# Shaping a minibinder for a MoaD/ThiS family protein

The target, a MoaD/ThiS family protein from Actinomycetota: MEVDLTTFTREENVPVAVRIPTVFRKFTSGESQVQVDPGTIGDLIGQLDNRYPGFKRQVLTDDGSLHRFVNVYVNDEDIRYIERLDTRATEGDTVSLLPSVAGGSDRLDDRGH

The starting minibinder: SREEEIAEIERDLEELRRFIAVFFRLIREFKEKEESGEEVSEQEKKDDRHYKTLYADAREIYAELKAKLEALQQ

In silico complex, binder last:
Amino acid sequence: MEVDLTTFTREENVPVAVRIPTVFRKFTSGESQVQVDPGTIGDLIGQLDNRYPGFKRQVLTDDGSLHRFVNVYVNDEDIRYIERLDTRATEGDTVSLLPSVAGGSDRLDDRGH
Amino acid sequence: SREEEIAEIERDLEELRRFIAVFFRLIREFKEKEESGEEVSEQEKKDDRHYKTLYADAREIYAELKAKLEALQQ
């Protein structure tokens, strides 16, 4: 088969959806989902902070790494196993801010919270 | 619908429970480090204060949503 079938051209302005967990919604004016431009996860956090001043420090420590209580997923993949904050979210992706899971220790807080 | 609202609240409660558990663990880890006599950095102290605030916020939101869920299910 003789082919150059790569004629598909994607528009560059399709946003990325960031899902905001309930604990953070007071920092995003109640928004449960915010659309941002594609970029690295670090870039997306910066965009959120520009729109909602103070958001970045909720998810990043002063040295620019993620707080230990939060993980970030691009679609269904944890960015720790990709490129961390340098991981790219591309057009149409969904980025989720989810609680970190410590292996094997939920029993320390087993009273339903 | 009512069923959709209940399902959404249940998902939010599960998420909050997981955040509450993580905040509680991190607060406890910091307390144990302090009690061991190990030095803690200024960044660790700042983070601990932040986690305590988020912990209290999360518990308040959890209680509000729990009450809402119970009202919808009666």

Every structure and binding outcome here is computed, not measured in an assay.

## The binder's first helix and the target's Pro21–Val23 patch

Round 1. With the starting binder as the reference, how is binding affected by its swaps Val22→Pro, Phe24→Lys and Tyr55→Lys?

Result: Negatively, in the prediction. Pro22 still meets target Phe69, and positions 24 and 55 make no lasting contact before or after. Binder Leu54 loses target Phe27. Proline may strain the helix. Only improvements carry forward, so the reference stays.

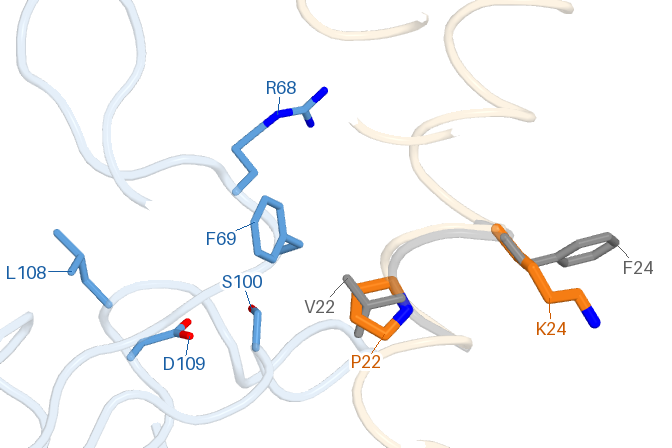
Val22→Pro and Phe24→Lys, with old side chains gray, new ones orange, and target residues including Arg68 and Phe69 blue. Here and below, any dashes link polar atoms that lie close in one sampled model; the text follows the consensus of the predictions, so the two can differ.

Round 2. Are Asp12→Ser, Leu16→Ile and Tyr62→Val bad news for binding?

Result: Yes, predicted binding suffers. Position 16 shifts from target Thr22 to Val23, position 12 stays marginal, and 62 stays off the interface. Isoleucine and valine suit helices less well than leucine, which may contribute.

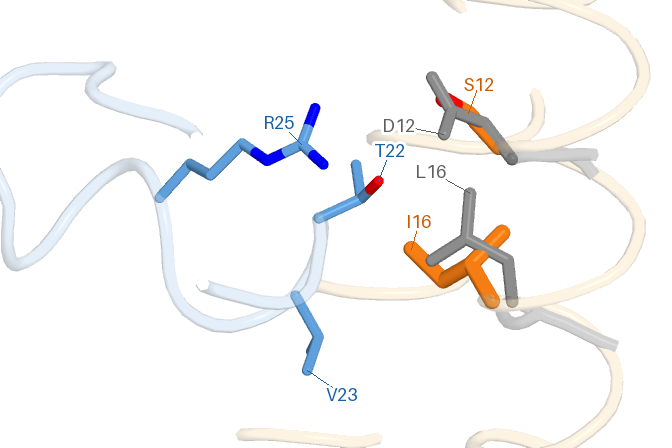
Leu16→Ile and Asp12→Ser beside target Thr22, Val23 and Arg25.

Round 3. Do Glu15→Gln, Ile20→Lys and Arg25→Gln weaken or strengthen the association?

Result: They weaken it, as modelled. Gln15 keeps target Pro21 but loses the hydrogen bond to target Thr22's backbone, and position 25 leaves target Ala102. Position 20 has no steady partner either way.

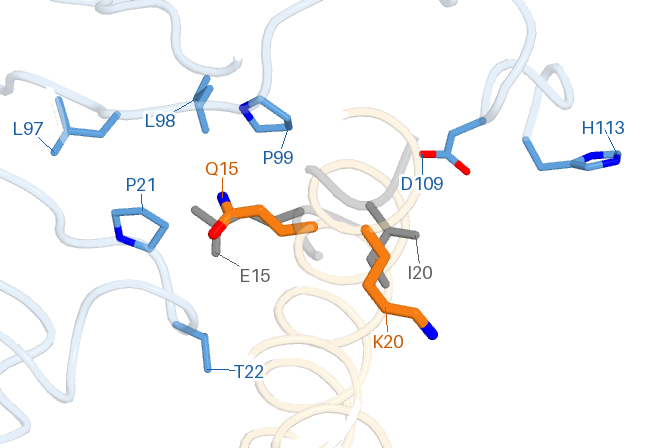
Glu15→Gln and Ile20→Lys, with target Pro21, Thr22 and Pro99.

## The second helix and the target's Asp62 and His67

Round 4. Which way does binding move with Phe23→Trp, Gln43→Glu and Lys46→Arg?

Result: No real change is predicted, so the reference stays. Trp23 adds target Val23 to its Phe69 contact, and Arg46 preserves the salt bridge to target Asp62. Glu43 hydrogen-bonds to that aspartate's backbone but brings like charges together. Gains and costs may cancel.

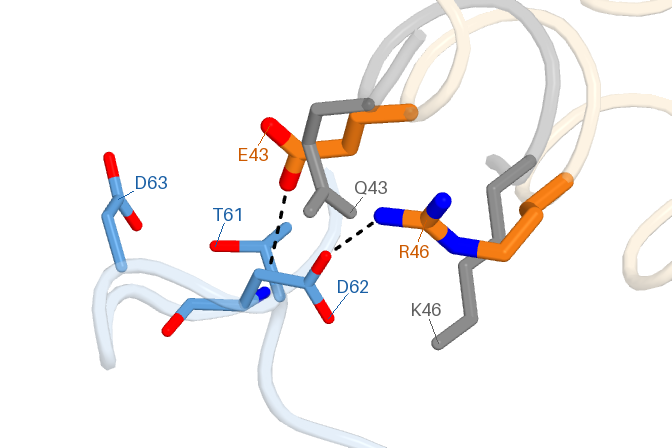
Gln43→Glu and Lys46→Arg alongside target Thr61, Asp62 and Asp63.

Round 5. Do Phe24→Tyr, His50→Arg and Tyr51→Phe compromise binding relative to the reference?

Result: Yes, predicted binding falls sharply. Arg50 trades histidine's hydrogen bond with target Gln58 for one to target Arg57's backbone. Phe51, lacking the hydroxyl, loses target His67, while position 24 remains uninvolved. Binder Leu26 and Leu54 also lose contacts, so the damage may be shared.

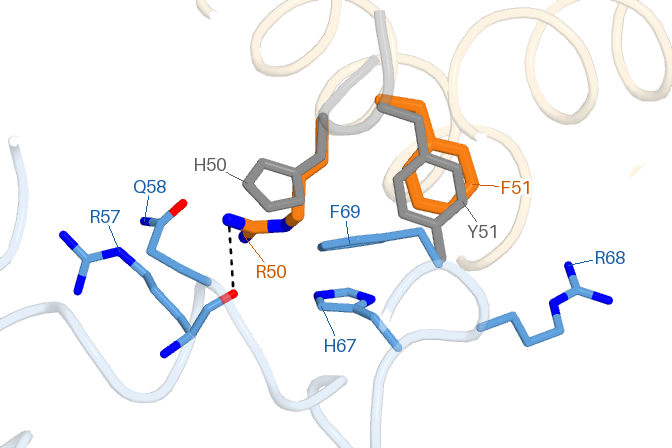
His50→Arg and Tyr51→Phe, with target Arg57, Gln58, His67 and Phe69.

## The hydrophobic center and its polar rim

Round 6. How is binding affected by Glu15→Gln, Phe19→Trp and Phe24→Ile?

Result: Very negatively, by prediction. Trp19 keeps phenylalanine's partners and adds target Phe24, Val70 and Leu97, while binder Tyr51 loses target His67. Gln15 holds its hydrogen bond this time, and Ile24 stays out of contact. The larger ring may disturb the fit despite touching more.

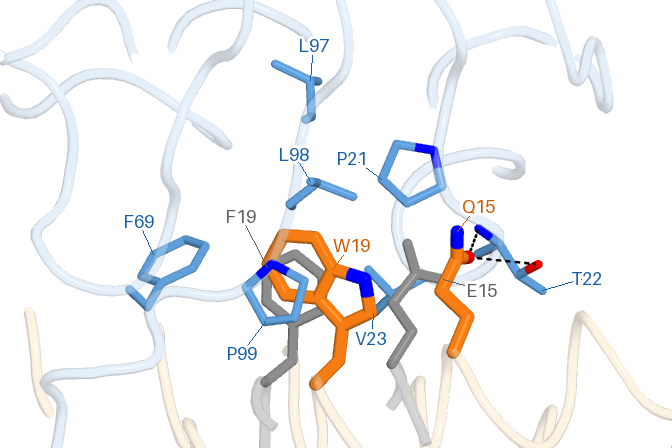
Phe19→Trp and Glu15→Gln among target Pro21, Thr22, Val23 and Leu98.

Round 7. Are Arg25→Glu, Arg28→Glu and Asp57→Glu bad news?

Result: Yes, computed binding suffers. Glu25 still touches target Ala102, Glu57 retains the salt bridge to target Lys26, and position 28 remains unpartnered. Binder His50 and Leu54 lose some packing. Extra negative charge may be unwelcome on an acidic target.

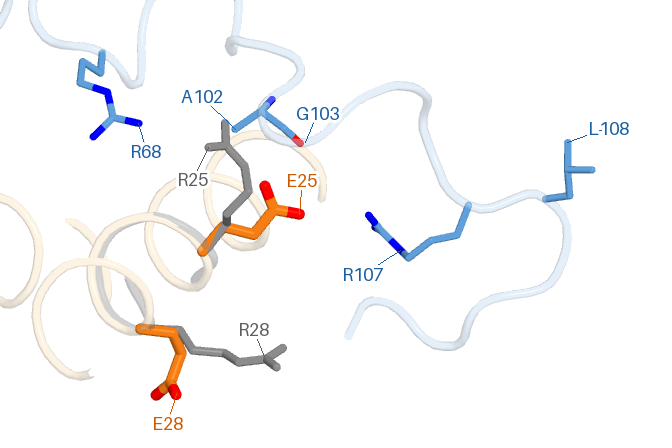
Arg25→Glu and Arg28→Glu, with target Arg68, Ala102 and Arg107.

Round 8. Do Glu15→Asp, Ala21→Lys and Arg28→Phe weaken or strengthen the association?

Result: They weaken the modelled association. Asp15 loses target Pro21 and the hydrogen bond to target Thr22, plausibly because it is a carbon shorter. Neither other position engages the target steadily.

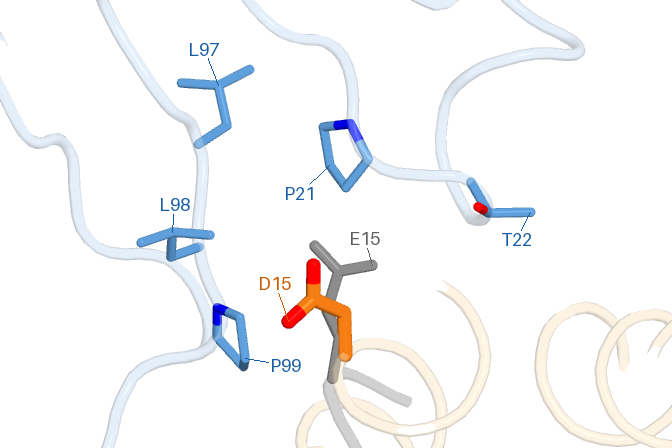
Glu15→Asp, with target Pro21, Thr22, Leu98 and Pro99.

Round 9. Which way does binding move with Phe19→Tyr, Tyr51→Phe and Leu54→Tyr?

Result: Steeply downward, in the prediction. Tyr19 hydrogen-bonds to target Leu97's backbone but leaves target Phe69, Tyr54 bonds to target Gln58, and Phe51 again loses target His67. The new bonds may not repay the cost of fitting hydroxyls and extra bulk into a greasy patch.

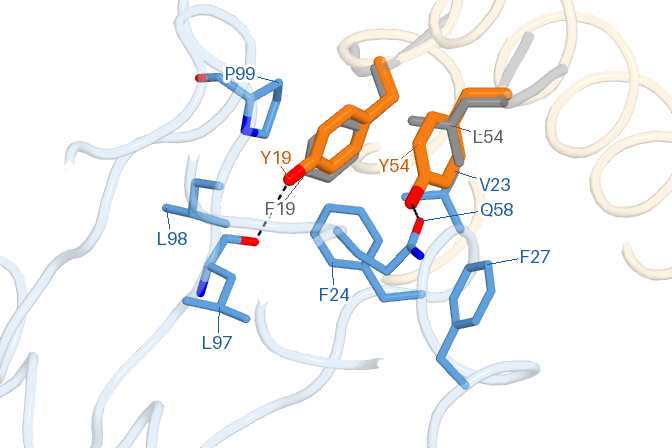
Phe19→Tyr and Leu54→Tyr near target Phe27, Gln58 and Leu97, with the old binder laid onto the new pose.

## Along the edges of the interface

Round 10. Do Arg25→Ser, Gln43→Leu and Asp47→Asn compromise binding?

Result: No, predicted binding improves, and this becomes the reference. Leu43 rests against target Asp63 as well as Asp62. Asn47 only grazes the target, as aspartate does, but removing a negative charge near this acidic loop may help. Ser25 largely releases target Ala102, which binder Val22 picks up. No swap can be credited alone.

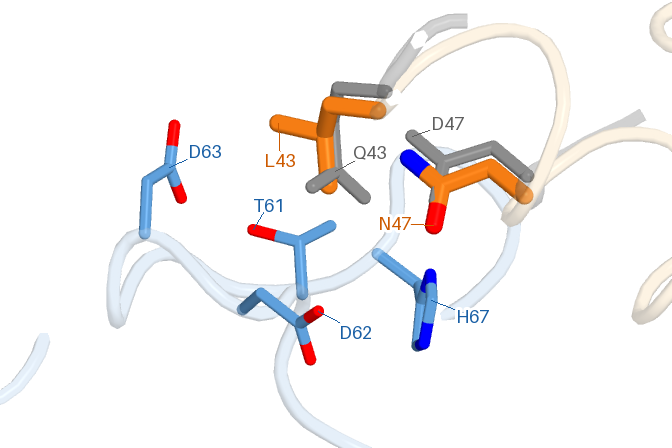
Gln43→Leu and Asp47→Asn beside target Thr61, Asp62, Asp63 and His67.

Round 11. How is binding affected by Phe23→Met, Leu43→Ile and Ile61→Asn?

Result: Very negatively, as computed. Met23 loses target Val23, Ile43 loses target Asp62, and Asn61 gives up a faint contact with target Thr22 and Val23. Other first-helix contacts rearrange too, suggesting that weaker hydrophobic support unsettles it.

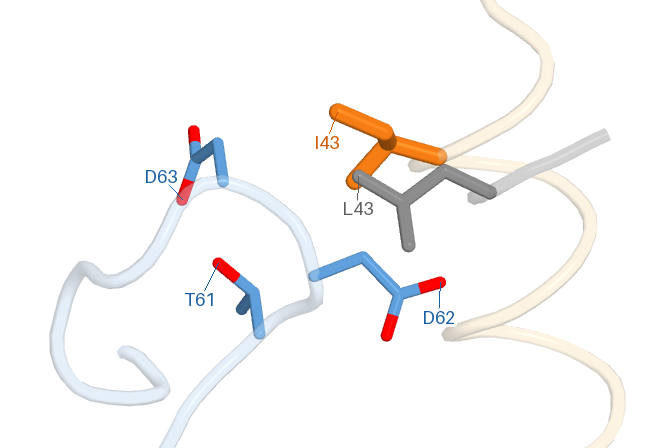
Leu43→Ile, with target Thr61, Asp62 and Asp63.

Round 12. Are Ser25→Asn, Ala58→Pro and Ile61→Val bad news?

Result: Yes, predicted binding suffers badly. All three positions contact the target only lightly in the reference, and the variant cannot be placed reliably. Pro58 may kink the second helix, but contacts cannot confirm that.

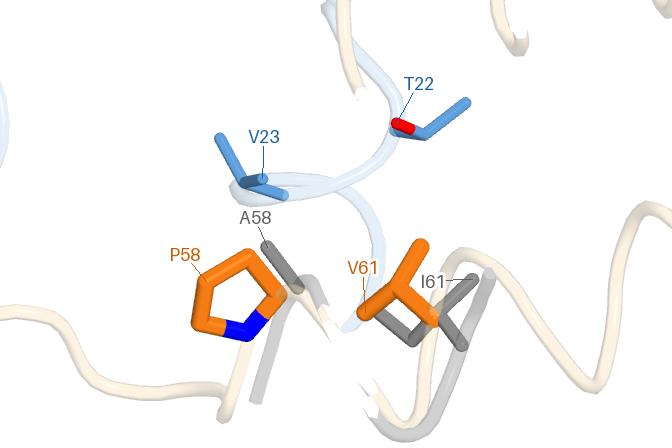
Ile61→Val and Ala58→Pro, with target Thr22 and Val23.

## Facing the target's Phe27, Gln58 and Phe69

Round 13. Do Tyr51→Thr, Asp57→Leu and Glu60→Ser weaken or strengthen the association?

Result: They strengthen it in the prediction, giving a new reference. Leu57 replaces a salt bridge with packing against target Lys26 and Phe27, whose aliphatic stem and ring plausibly suit leucine. Thr51 loses target His67 and only brushes target Phe69, while binder His50 gains contact with both. Position 60 stays unengaged. Tyr51's hydrogen bond thus appears dispensable, at least in this combination.

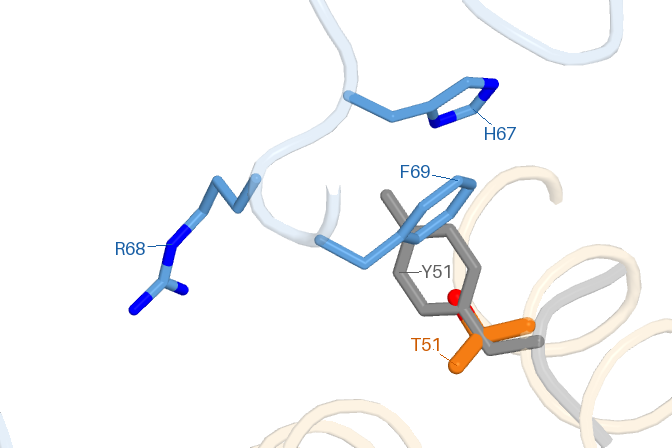
Tyr51→Thr beside target His67, Arg68 and Phe69.

Round 14. Which way does binding move with Val22→Glu, Asn47→Glu and His50→Asn?

Result: Sharply downward, as modelled. Asn50 loses histidine's hydrogen bonds to target Gln58 and the Arg57 backbone, along with its close packing. Glu22 puts a charge against target Phe69, and Glu47 puts one against target Thr61 in the acidic loop. Any of these could hurt.

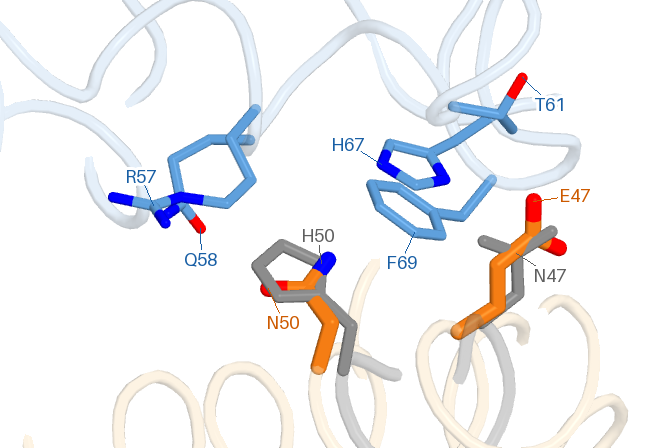
His50→Asn and Asn47→Glu, with target Arg57, Gln58, Thr61 and His67.

## Both helices around the target's Thr22 and Val23

Round 15. Do Glu15→Arg, Ile61→Tyr and Leu65→Phe compromise binding?

Result: Yes, severely in the prediction, and no trustworthy bound arrangement emerges. Reversing Glu15's charge may disrupt its hydrogen bonds to target Thr22, or the new rings may crowd a surface that Ile61 and Leu65 only skim.

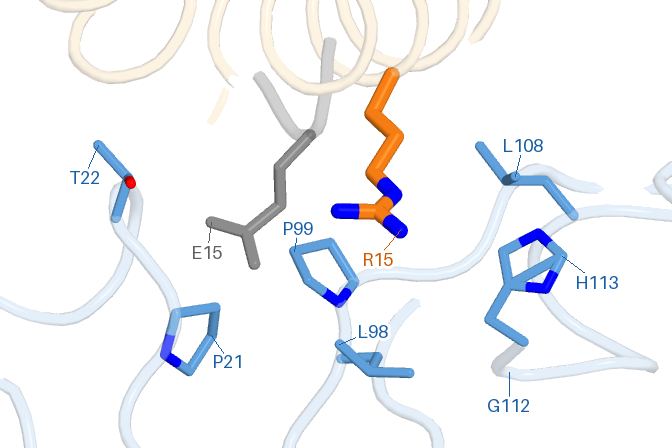
Glu15→Arg, with target Pro21, Thr22, Leu98 and Pro99.

Round 16. How is binding affected by Leu16→Tyr, Phe19→Leu and Leu54→Ile?

Result: Very negatively, by prediction, with a placement too uncertain to read contacts from. In the reference, these residues cover target Val23, Phe24, Phe27 and their neighbors. Reshaping them together probably spoils that fit.

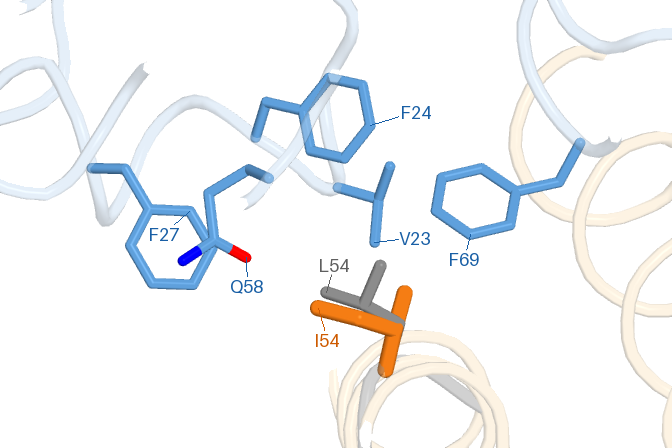
Leu54→Ile near target Phe24, Phe27 and Phe69, with the variant laid onto the earlier design's pose.

## What this target wants

The best design comes from round 13. It carries Arg25→Ser, Gln43→Leu, Asp47→Asn, Tyr51→Thr, Asp57→Leu and Glu60→Ser, and is predicted to bind better than the start, through a confidently modelled interface.

Its sequence: SREEEIAEIERDLEELRRFIAVFFSLIREFKEKEESGEEVSELEKKNDRHTKTLYALARSIYAELKAKLEALQQ

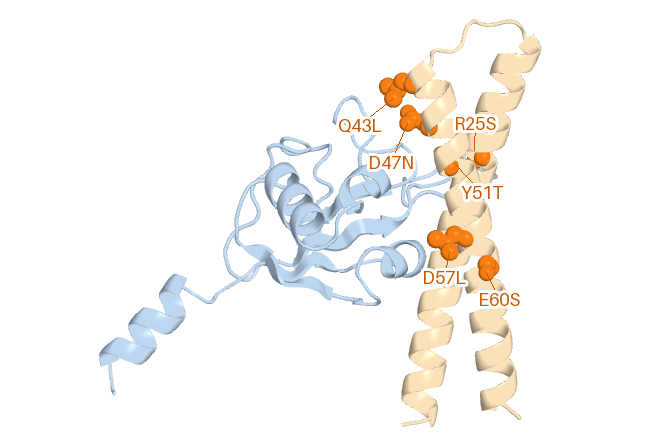
The final complex, with the target pale blue, the binder pale orange, and side chains changed from the start as orange spheres.

The predictions favor a closely fitted hydrophobic center: binder Phe19 against target Pro21, Val23, Phe24, Leu98 and Pro99, binder Leu16 beside it, and binder Val22, Phe23, Leu26 and Leu54 around target Phe69. At the edges, they favor leucines at binder positions 43 and 57 and a neutral residue at 47, with small side chains tolerated at 25 and 51.

The favored polar anchors are binder Glu15 and His50, hydrogen-bonded to target Thr22 and Gln58 respectively. Binder Asp12, Glu29 and Lys46 add salt bridges to target Arg25, Arg68 and Asp62.

Because the swaps come in groups, the cautions are inferences. The predictions favor avoiding prolines within the helices, larger rings at 19 and 54, replacements for Glu15 or His50, and new negative charge facing target Phe69 or Thr61.